The starting design is a 63-residue helical minibinder against the Escherichia coli toxin YpjF, and it rests on the target through its second and third helices.

Target sequence: MNTLPATISQAAKPCLSPVAVWQMLLTRLLEQHYGLTLNDTPFSDETVIKEHIDAGITLADAVNFLVEKYELVRIDHRGFSWQQQSPYISVVDILRARRSTGLLKTNVK

Starting design: SLMARFLASLRAAIDSMSEDRAEDSAGDMLSVFLDENGIDSDDDIDYLIYAIARILKEARRRQ

The two are predicted to dock like this:
Amino acid sequence: MNTLPATISQAAKPCLSPVAVWQMLLTRLLEQHYGLTLNDTPFSDETVIKEHIDAGITLADAVNFLVEKYELVRIDHRGFSWQQQSPYISVVDILRARRSTGLLKTNVK
Amino acid sequence: SLMARFLASLRAAIDSMSEDRAEDSAGDMLSVFLDENGIDSDDDIDYLIYAIARILKEARRRQ
């Protein structure tokens, strides 16, 4: 029942947990570069995220598995620059996403 | 230089880490470095991001 004090658990959720960081970064990366939401991918399931983290898979590799499997096309090349860029996520994209979500400047939430 | 010393320290720290830990730790180390030194220039931050990406790619290739 959602009427139970489940909202108390919201206050206990750590902002810096590895799963939460992946959720934030995946959401940003998928939306910015591919126009997808997290719910469009298996990463909507926190267990799937945990499995990737436990397996030692990098965030870039996780996104690039989706890119390769579903032949995703980057949308941030303005639609007319198709011949210029790889469809894959680079570590530069990861570090920029960490900056954009506020994870780069401070670790406090 | 200050940035060169930071990058050398970062490289040394991540060489012994797994790839997933190295990616996360590099981001945290950059955040601390920027905050401690008051670096907010977009050009300086971009330079550091590209340099760190190179370091992470080199560490991955050794595996």
């Amino acid at each position: 029942m959602n009427t139970l004090p489940a909202t108390i658990s919201q206050a206990a959720k750590p902002c810096l947990s590895p799963v939460a960081v992946w959720q934030m970064l995946l959401t940003r990366l998928l939306e910015q570069h591919y126009g997808l939401t997290l719910n469009d991918t298996p990463f909507s399931d926190e267990t799937v995220i945990k499995e990737h983290i436990d397996a030692g898979i990098t965030l870039a590799d996780a996104v690039n598995f989706l890119v390769e499997k579903y032949e995703l096309v980057r949308i941030d090349h303005r639609g007319f620059s198709w011949q210029q860029q790889s469809p894959y996520i680079s570590v530069v994209d990861i570090l920029r996403a960490r900056r954009s979500t506020g994870l780069l400047k401070t670790n406090v939430k | 230089s200050l940035m060169a010393r930071f990058l050398a320290s970062l490289r040394a720290a991540i060489d012994s880490m797994s790839e997933d830990r190295a990616e996360d730790s590099a981001g945290d180390m950059l955040s601390v470095f920027l905050d401690e030194n008051g670096i907010d220039s977009d050009d300086d931050i971009d330079y550091l991001i590209y340099a760190i990406a190179r370091i992470l790619k080199e560490a991955r290739r050794r595996q």

Binder helix 2 runs from the target's Gly56 and Leu59 across to Arg98 and Leu104. Helix 3 lays nonpolar side chains on the target's Val91, Val92 and Leu95, flanked by salt bridges to its Arg99 and Asp61. All structures and binding effects here are computed predictions, not laboratory measurements. Replacements are always in the binder, and each design is compared with its parent, the best design up to that point.

## Design 1: Ala53Ser

Ala53, in binder helix 3, sits against the target's Val91 and Val92. With serine here, the design ranks worse and the parent stays. No reliable bound structure emerges, but a plausible reason is that the hydroxyl loses its water without finding a hydrogen-bond partner among the valine side chains.

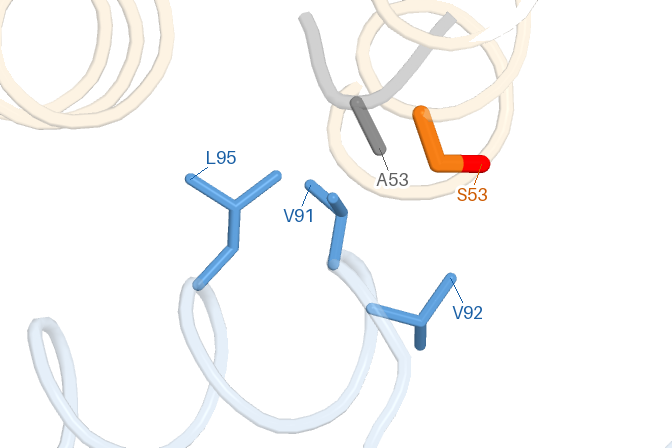
Ala53Ser beside target Val91, Val92 and Leu95, with the old side chain gray, the new one orange and target residues blue. The close-ups each come from a single predicted structure, whose polar contacts are dashed; the text counts only contacts that most of the models share.

## Design 2: Asp42Glu

This replacement lengthens an acidic side chain in helix 3 that only grazes the target's Arg99. Predicted affinity is essentially unchanged, so aspartate stays. The glutamate finds no lasting partner, which suggests that extra reach is of little use here.

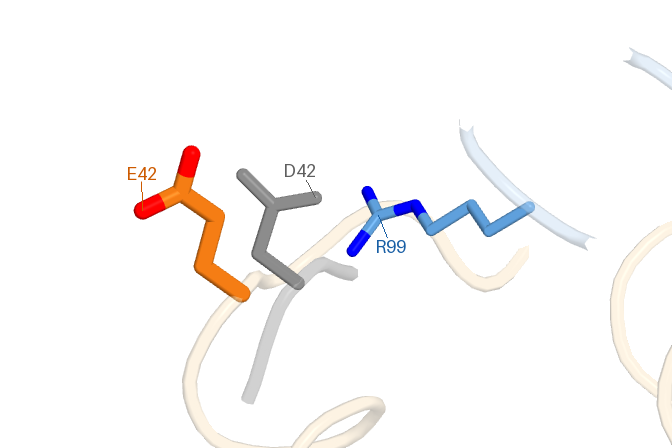
Asp42Glu near the target's Arg99.

## Design 3: Gly27Glu

Gly27 in binder helix 2 lies just within reach of the target's Leu95, Arg98 and Leu104. The glutamate version underperforms in silico and is dropped. Its placement on the target is uncertain. Although an acid might pair with the arginine, glycine probably lets the helix approach more closely than a long side chain allows.

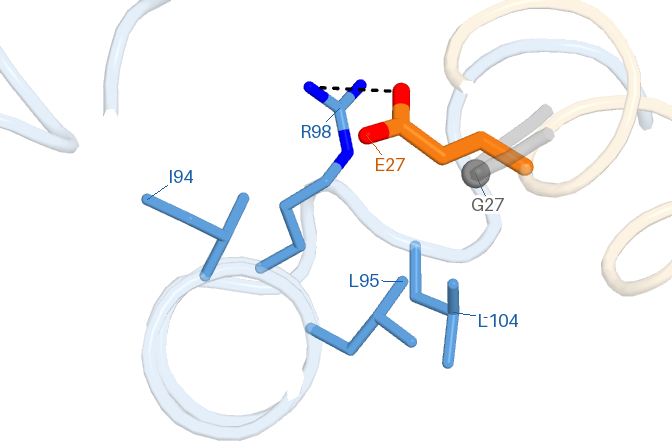
Gly27Glu among target Ile94, Leu95, Arg98 and Leu104.

## Design 4: Leu30Val

Valine replaces a helix 2 leucine that leans on the target's Leu104. The design probably ranks worse, and leucine is retained. There is no dependable model of the new contacts. Valine is shorter and less suited to helices, so it may either fall short of the target or unsettle helix 2.

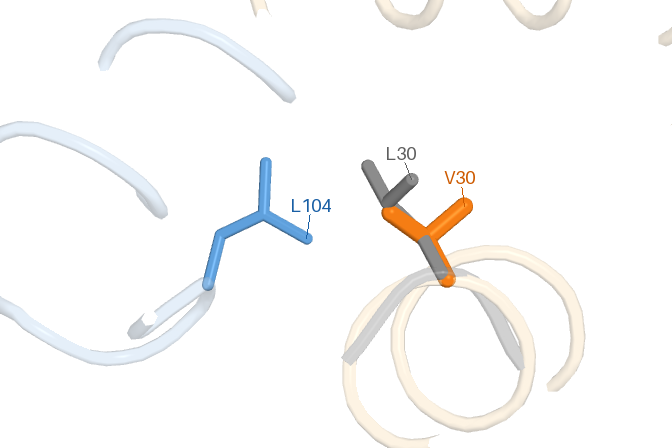
Leu30Val by the target's Leu104, with the old binder superimposed on the new pose.

## Design 5: Arg60Lys

Near the end of helix 3, binder Arg60 forms a salt bridge with the target's Asp61. Lysine ranks about level with the parent and is not adopted. It keeps the positive charge but holds no steady contact, while new hydrogen bonds appear elsewhere, to the target's Leu103, Asn107 and Lys109. Either the bridge contributes little or these offset its loss.

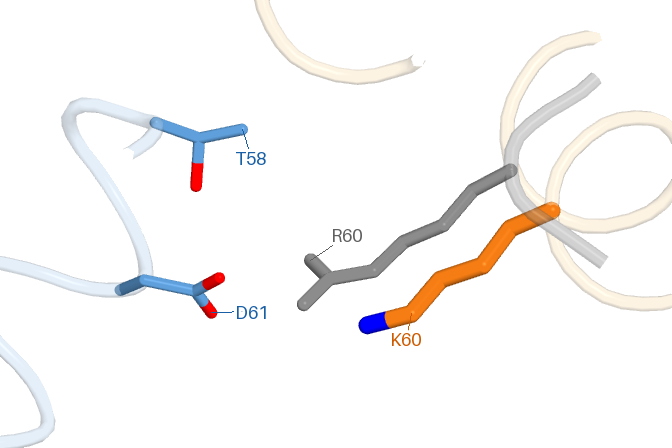
Arg60Lys with target Thr58 and Asp61.

## Design 6: Ile39Glu

Ile39 lies in the loop between binder helices 2 and 3 and has no regular partner on the target. Glutamate makes no appreciable difference to the ranking, so the parent stands. The new side chain is equally unengaged, which may explain the tolerance. A salt bridge gained between binder Asp28 and target Lys109 brings no evident benefit.

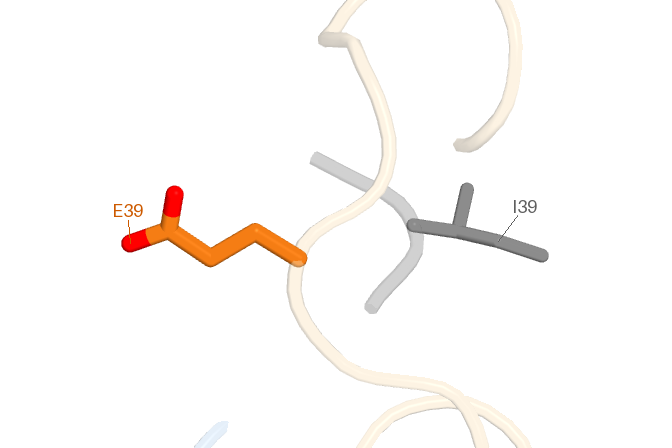
Ile39Glu, with no target residue near enough to draw.

## Design 7: Gly27Gln

A neutral amide now replaces the glycine that brushes the target's Leu95, Arg98 and Leu104. This design is predicted to bind more weakly, and glycine stays. As with glutamate, the complex cannot be modelled with confidence. Since charged and neutral side chains of similar size both do harm, crowding is a likelier cause than charge.

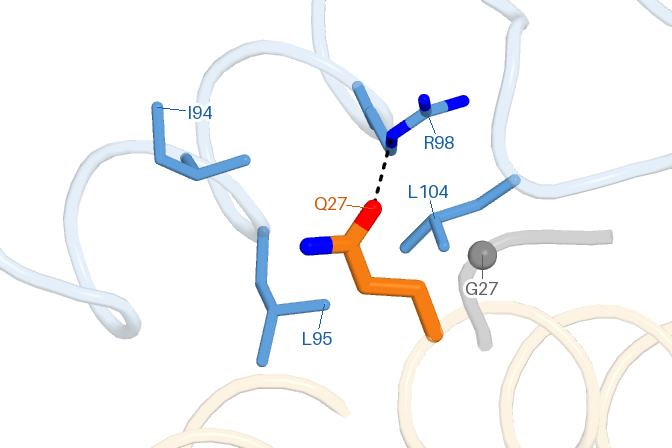
Gly27Gln among target Ile94, Leu95, Arg98 and Leu104.

## Design 8: Asp20Ala

Early in helix 2, binder Asp20 rests against Gly56 in a target loop. Predicted affinity rises with alanine, and this design becomes the parent. Ala20 keeps that contact and also meets the target's Thr58. The gain may come from removing a carboxylate that lay against the loop without a compensating charge, and alanine also favors a helix more than aspartate does.

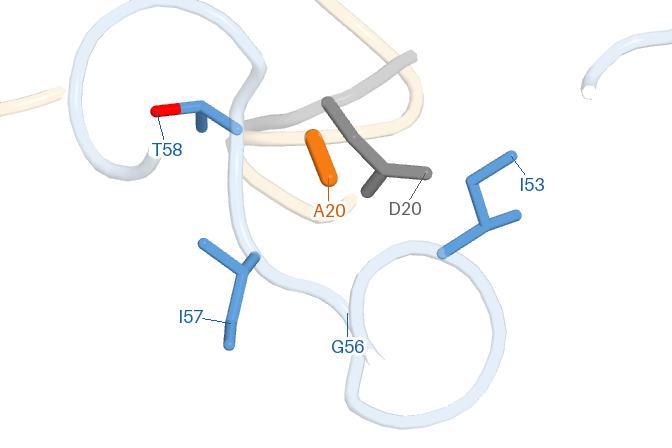
Asp20Ala facing target Ile53, Gly56, Ile57 and Thr58.

## Design 9: Asp35Glu

At the other end of helix 2, binder Asp35 touches the target's Thr106. Lengthening it to glutamate leaves the ranking much as it was, and the replacement is not kept. Glu35 only skims the target's Lys105 and Asn107, so this part of the target's tail seems to have no preference between the two acids.

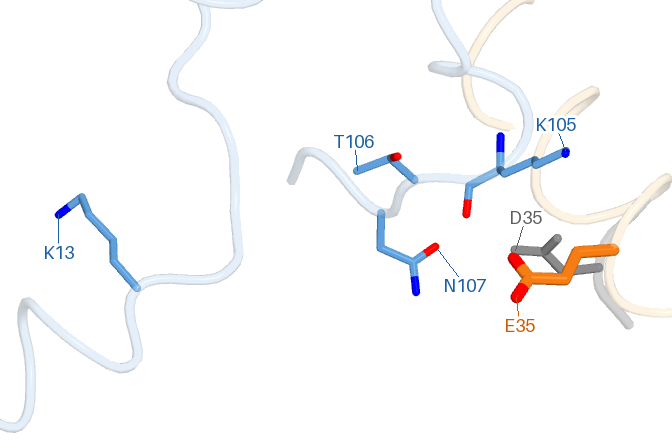
Asp35Glu near target Lys13, Lys105, Thr106 and Asn107.

## Design 10: Asp24Tyr

An aromatic ring replaces a helix 2 aspartate that is salt-bridged to the target's Arg98. The design outperforms its parent in silico, and Tyr24 is carried forward with Ala20. The tyrosine lies against the target's Pro18 and Val21, while its backbone hydrogen-bonds to Arg98. Binder Glu23 also gains contacts with target Thr58, Leu59 and Ala60. Covering a nonpolar patch is probably worth more than the old bridge, especially as binder Asp28 can pair with the same arginine.

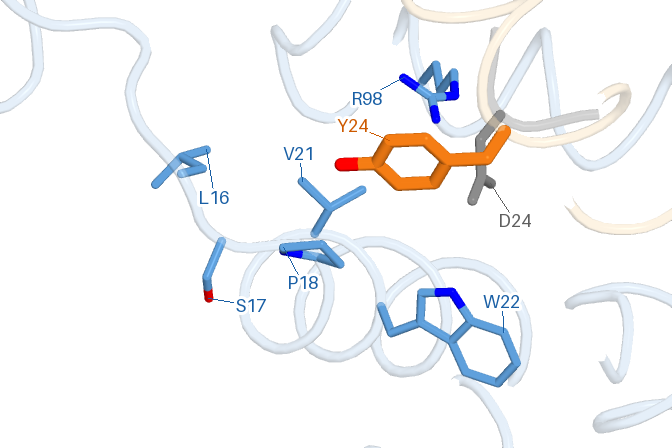
Asp24Tyr with target Pro18, Val21, Trp22 and Arg98.

## Design 11: Tyr50Glu

In the parent, Tyr50 of helix 3 lies on the target's Val92. Predicted affinity holds roughly steady with glutamate, and tyrosine is retained. Glu50 forms a salt bridge with the target's Arg96, so a charge pair appears to substitute for the lost nonpolar contact.

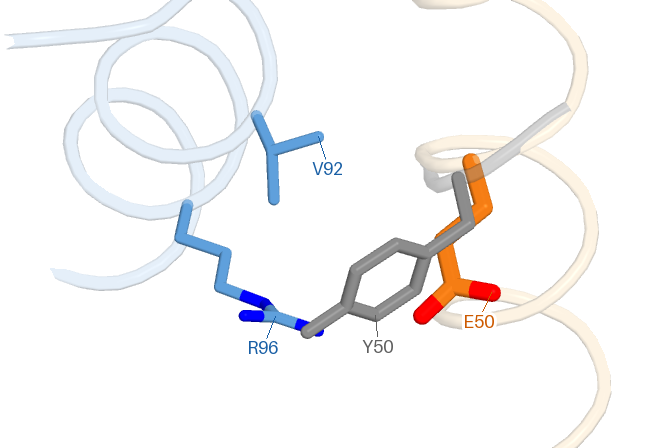
Tyr50Glu beside target Val92 and Arg96.

## Design 12: Glu19Asn/Ile45Tyr

Binder Glu19 in helix 2 touches the target's Thr58, and binder Ile45 in helix 3 sits against its Arg99. With asparagine and tyrosine in their places, predicted affinity is probably lower, and neither is kept.

Asn19 scarcely reaches the threonine, whereas Tyr45 stays on the arginine and hydrogen-bonds to the backbone of target Leu95. Elsewhere, binder Tyr24 loses the target's Pro18 and binder Leu30 loses its Leu104. The bulkier ring may shift how the binder sits, but the effects of the two replacements cannot be separated.

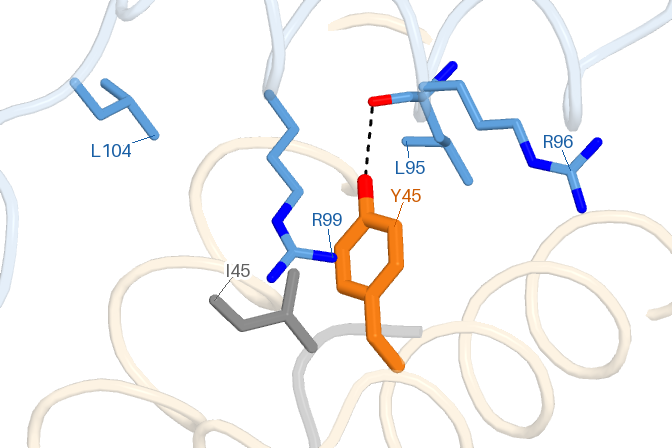
Ile45Tyr among target Leu95, Arg96, Arg99 and Leu104.

## Design 13: Glu23Leu

Glu23 in binder helix 2 lies along the target's Thr58 and Leu59 and hydrogen-bonds to the backbone of its Leu59 and Ala60. With leucine, predicted affinity falls sharply, so glutamate stays.

Leu23 contacts the target's Ile94 and Leu95 instead. Binder Ala20 comes away from target Gly56 and Thr58, and binder Tyr24 from target Pro18. The carboxylate probably caps the start of a target helix, where backbone NH groups need acceptors. Leucine cannot do this, and the neighboring contacts seem to depend on that anchor.

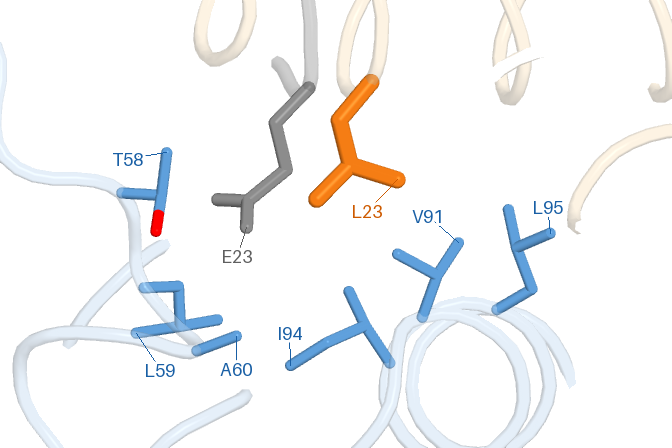
Glu23Leu with target Thr58, Leu59, Ala60, Ile94 and Leu95.

## Design 14: Asp28Glu

Midway along helix 2, binder Asp28 pairs with the target's Arg98. The glutamate design is predicted to bind far more tightly and takes over as the parent. Glu28 makes the same salt bridge, so the contacts alone do not explain so large a gain. The added methylene may allow a less strained approach to the arginine, and glutamate's greater helix propensity may also help.

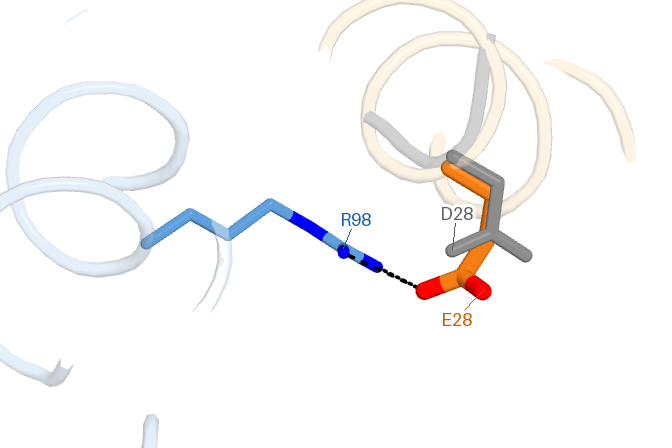
Asp28Glu next to the target's Arg98.

## Design 15: Tyr24Met/Ser31Asp

Both replacements are in helix 2. Binder Tyr24 covers the target's Pro18 and Val21 and bonds through its backbone to Arg98, while binder Ser31 touches target Leu104 and hydrogen-bonds to the backbone of Leu103. The pair ranks worse and is set aside.

Met24 lies on the target's Leu25 and Leu59. Asp31 takes up a salt bridge with target Arg98 as binder Glu28 loses its own, and binder Leu30 leaves target Leu104. Loss of the ring, competition between acids for one arginine, or both could be responsible.

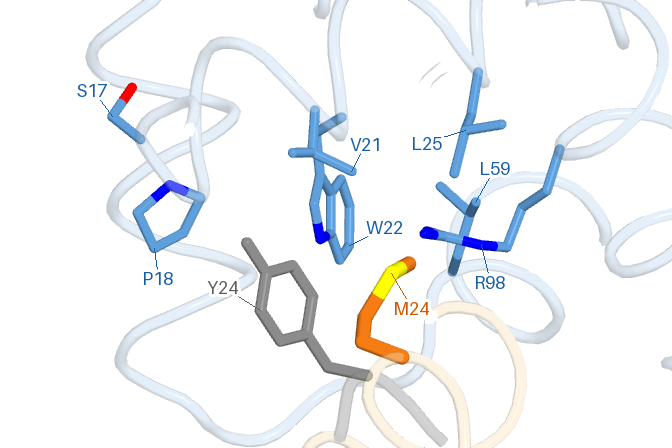
Tyr24Met with target Pro18, Val21, Leu25, Leu59 and Arg98.

## Design 16: Val32Asp

Val32 in binder helix 2 makes no consistent contact with the target. The aspartate design performs about as well in silico, leaving the parent in place. Asp32 has no steady partner either, and the position probably faces enough solvent to accept a charge.

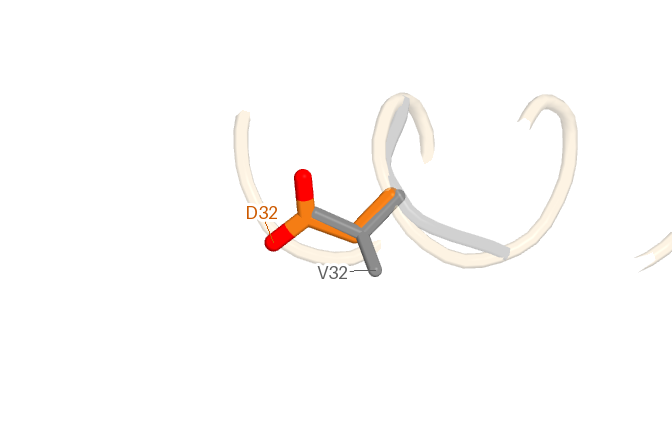
Val32Asp, with no target residue within drawing distance.

## Design 17: Ala20Gln/Asp35Ser

These replacements lie at opposite ends of helix 2. In the parent, Ala20 touches the target's Gly56 and Thr58, and Asp35 forms a salt bridge with the target's Lys13. Predicted affinity is slightly higher, and both replacements are carried forward.

Gln20 hydrogen-bonds to the backbone of target Ile53 and Ile57 while keeping the alanine's contacts, and Ser35 only brushes target Asn107. A neutral amide suits exposed backbone, but this design alone cannot show which replacement helps.

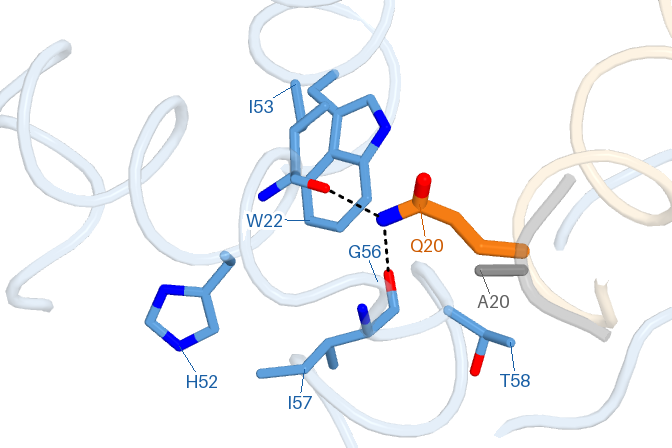
Ala20Gln facing target Ile53, Gly56, Ile57 and Thr58.

## Design 18: Gln20Ala

Binder position 20 returns to alanine while Ser35 stays, removing the amide that bonds to the backbone of target Ile53 and Ile57. The ranking hardly moves, and the parent keeps glutamine. Ala20 again rests on the target's Gly56 and Thr58. Glutamine's hydrogen bonds therefore seem to add little, perhaps because they only replace bonds to water, and the preceding small gain may owe something to Ser35.

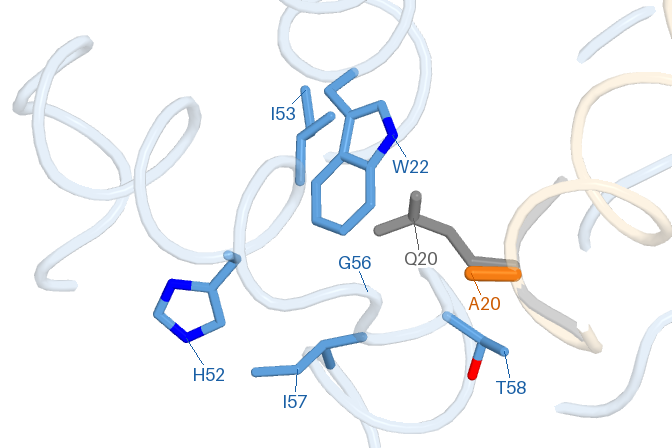
Gln20Ala facing target Ile53, Gly56, Ile57 and Thr58.

## Design 19: Tyr50Glu

In this parent, binder Tyr50 lies against the target's Val92 and Arg96 and hydrogen-bonds to the arginine. Glutamate gives about the same predicted affinity and is not adopted. As in design 11, it forms a salt bridge with target Arg96, apparently an even exchange for the ring's contacts.

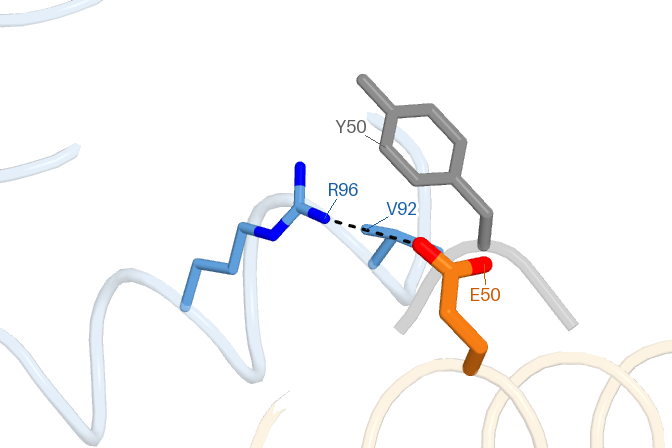
Tyr50Glu with the target's Val92 and Arg96.

## The best design and what YpjF wants

Design 17 is the best overall. It carries Asp20Gln/Asp24Tyr/Asp28Glu/Asp35Ser relative to the starting design, ranks far better than it, and has a confidently predicted interface.

Final sequence: SLMARFLASLRAAIDSMSEQRAEYSAGEMLSVFLSENGIDSDDDIDYLIYAIARILKEARRRQ

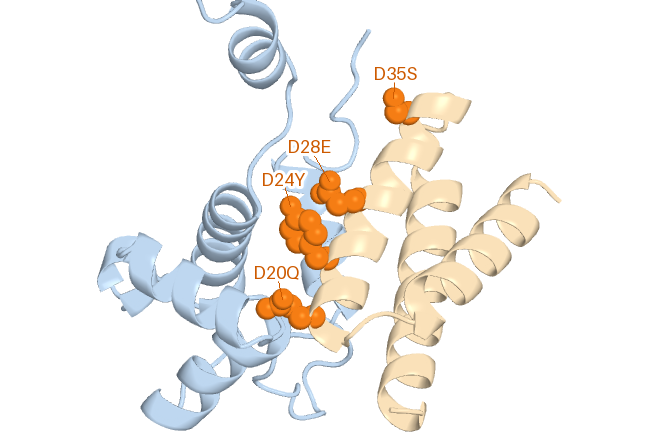
The whole final complex, with the target pale blue, the binder pale orange and the side chains that differ from the start as orange spheres.

The predictions favor a binder anchored through helix 2. Glu23 accepts hydrogen bonds from the backbone of target Leu59 and Ala60, Tyr24 covers target Pro18 and Val21, and position 28 pairs with target Arg98, doing much better as glutamate than as aspartate. Binder position 20 prefers an uncharged residue to aspartate, with alanine and glutamine about equal. Binder Gly27 appears to leave room for a close approach, while Leu30 and Ser31 meet the target's Leu104.

On helix 3, the modelled interface uses nonpolar Ile49, Ile52, Ala53 and Leu56 to cover the target's Val91, Val92 and Leu95, with binder Asp42, Ile45 and Asp46 around target Arg99. Of that nonpolar group, only Ala53 is tested by replacement. Binder positions 32, 35, 39, 42, 50 and 60 tolerate the alternatives tried, and extra contacts with the far end of the target's tail bring no consistent benefit.

The predictions argue most strongly against trading the binder's Glu23 for a nonpolar residue such as leucine. They also disfavor long side chains at 27, serine at 53 and the Tyr24Met/Ser31Asp pair, and, less certainly, valine at 30 and the Glu19Asn/Ile45Tyr pair.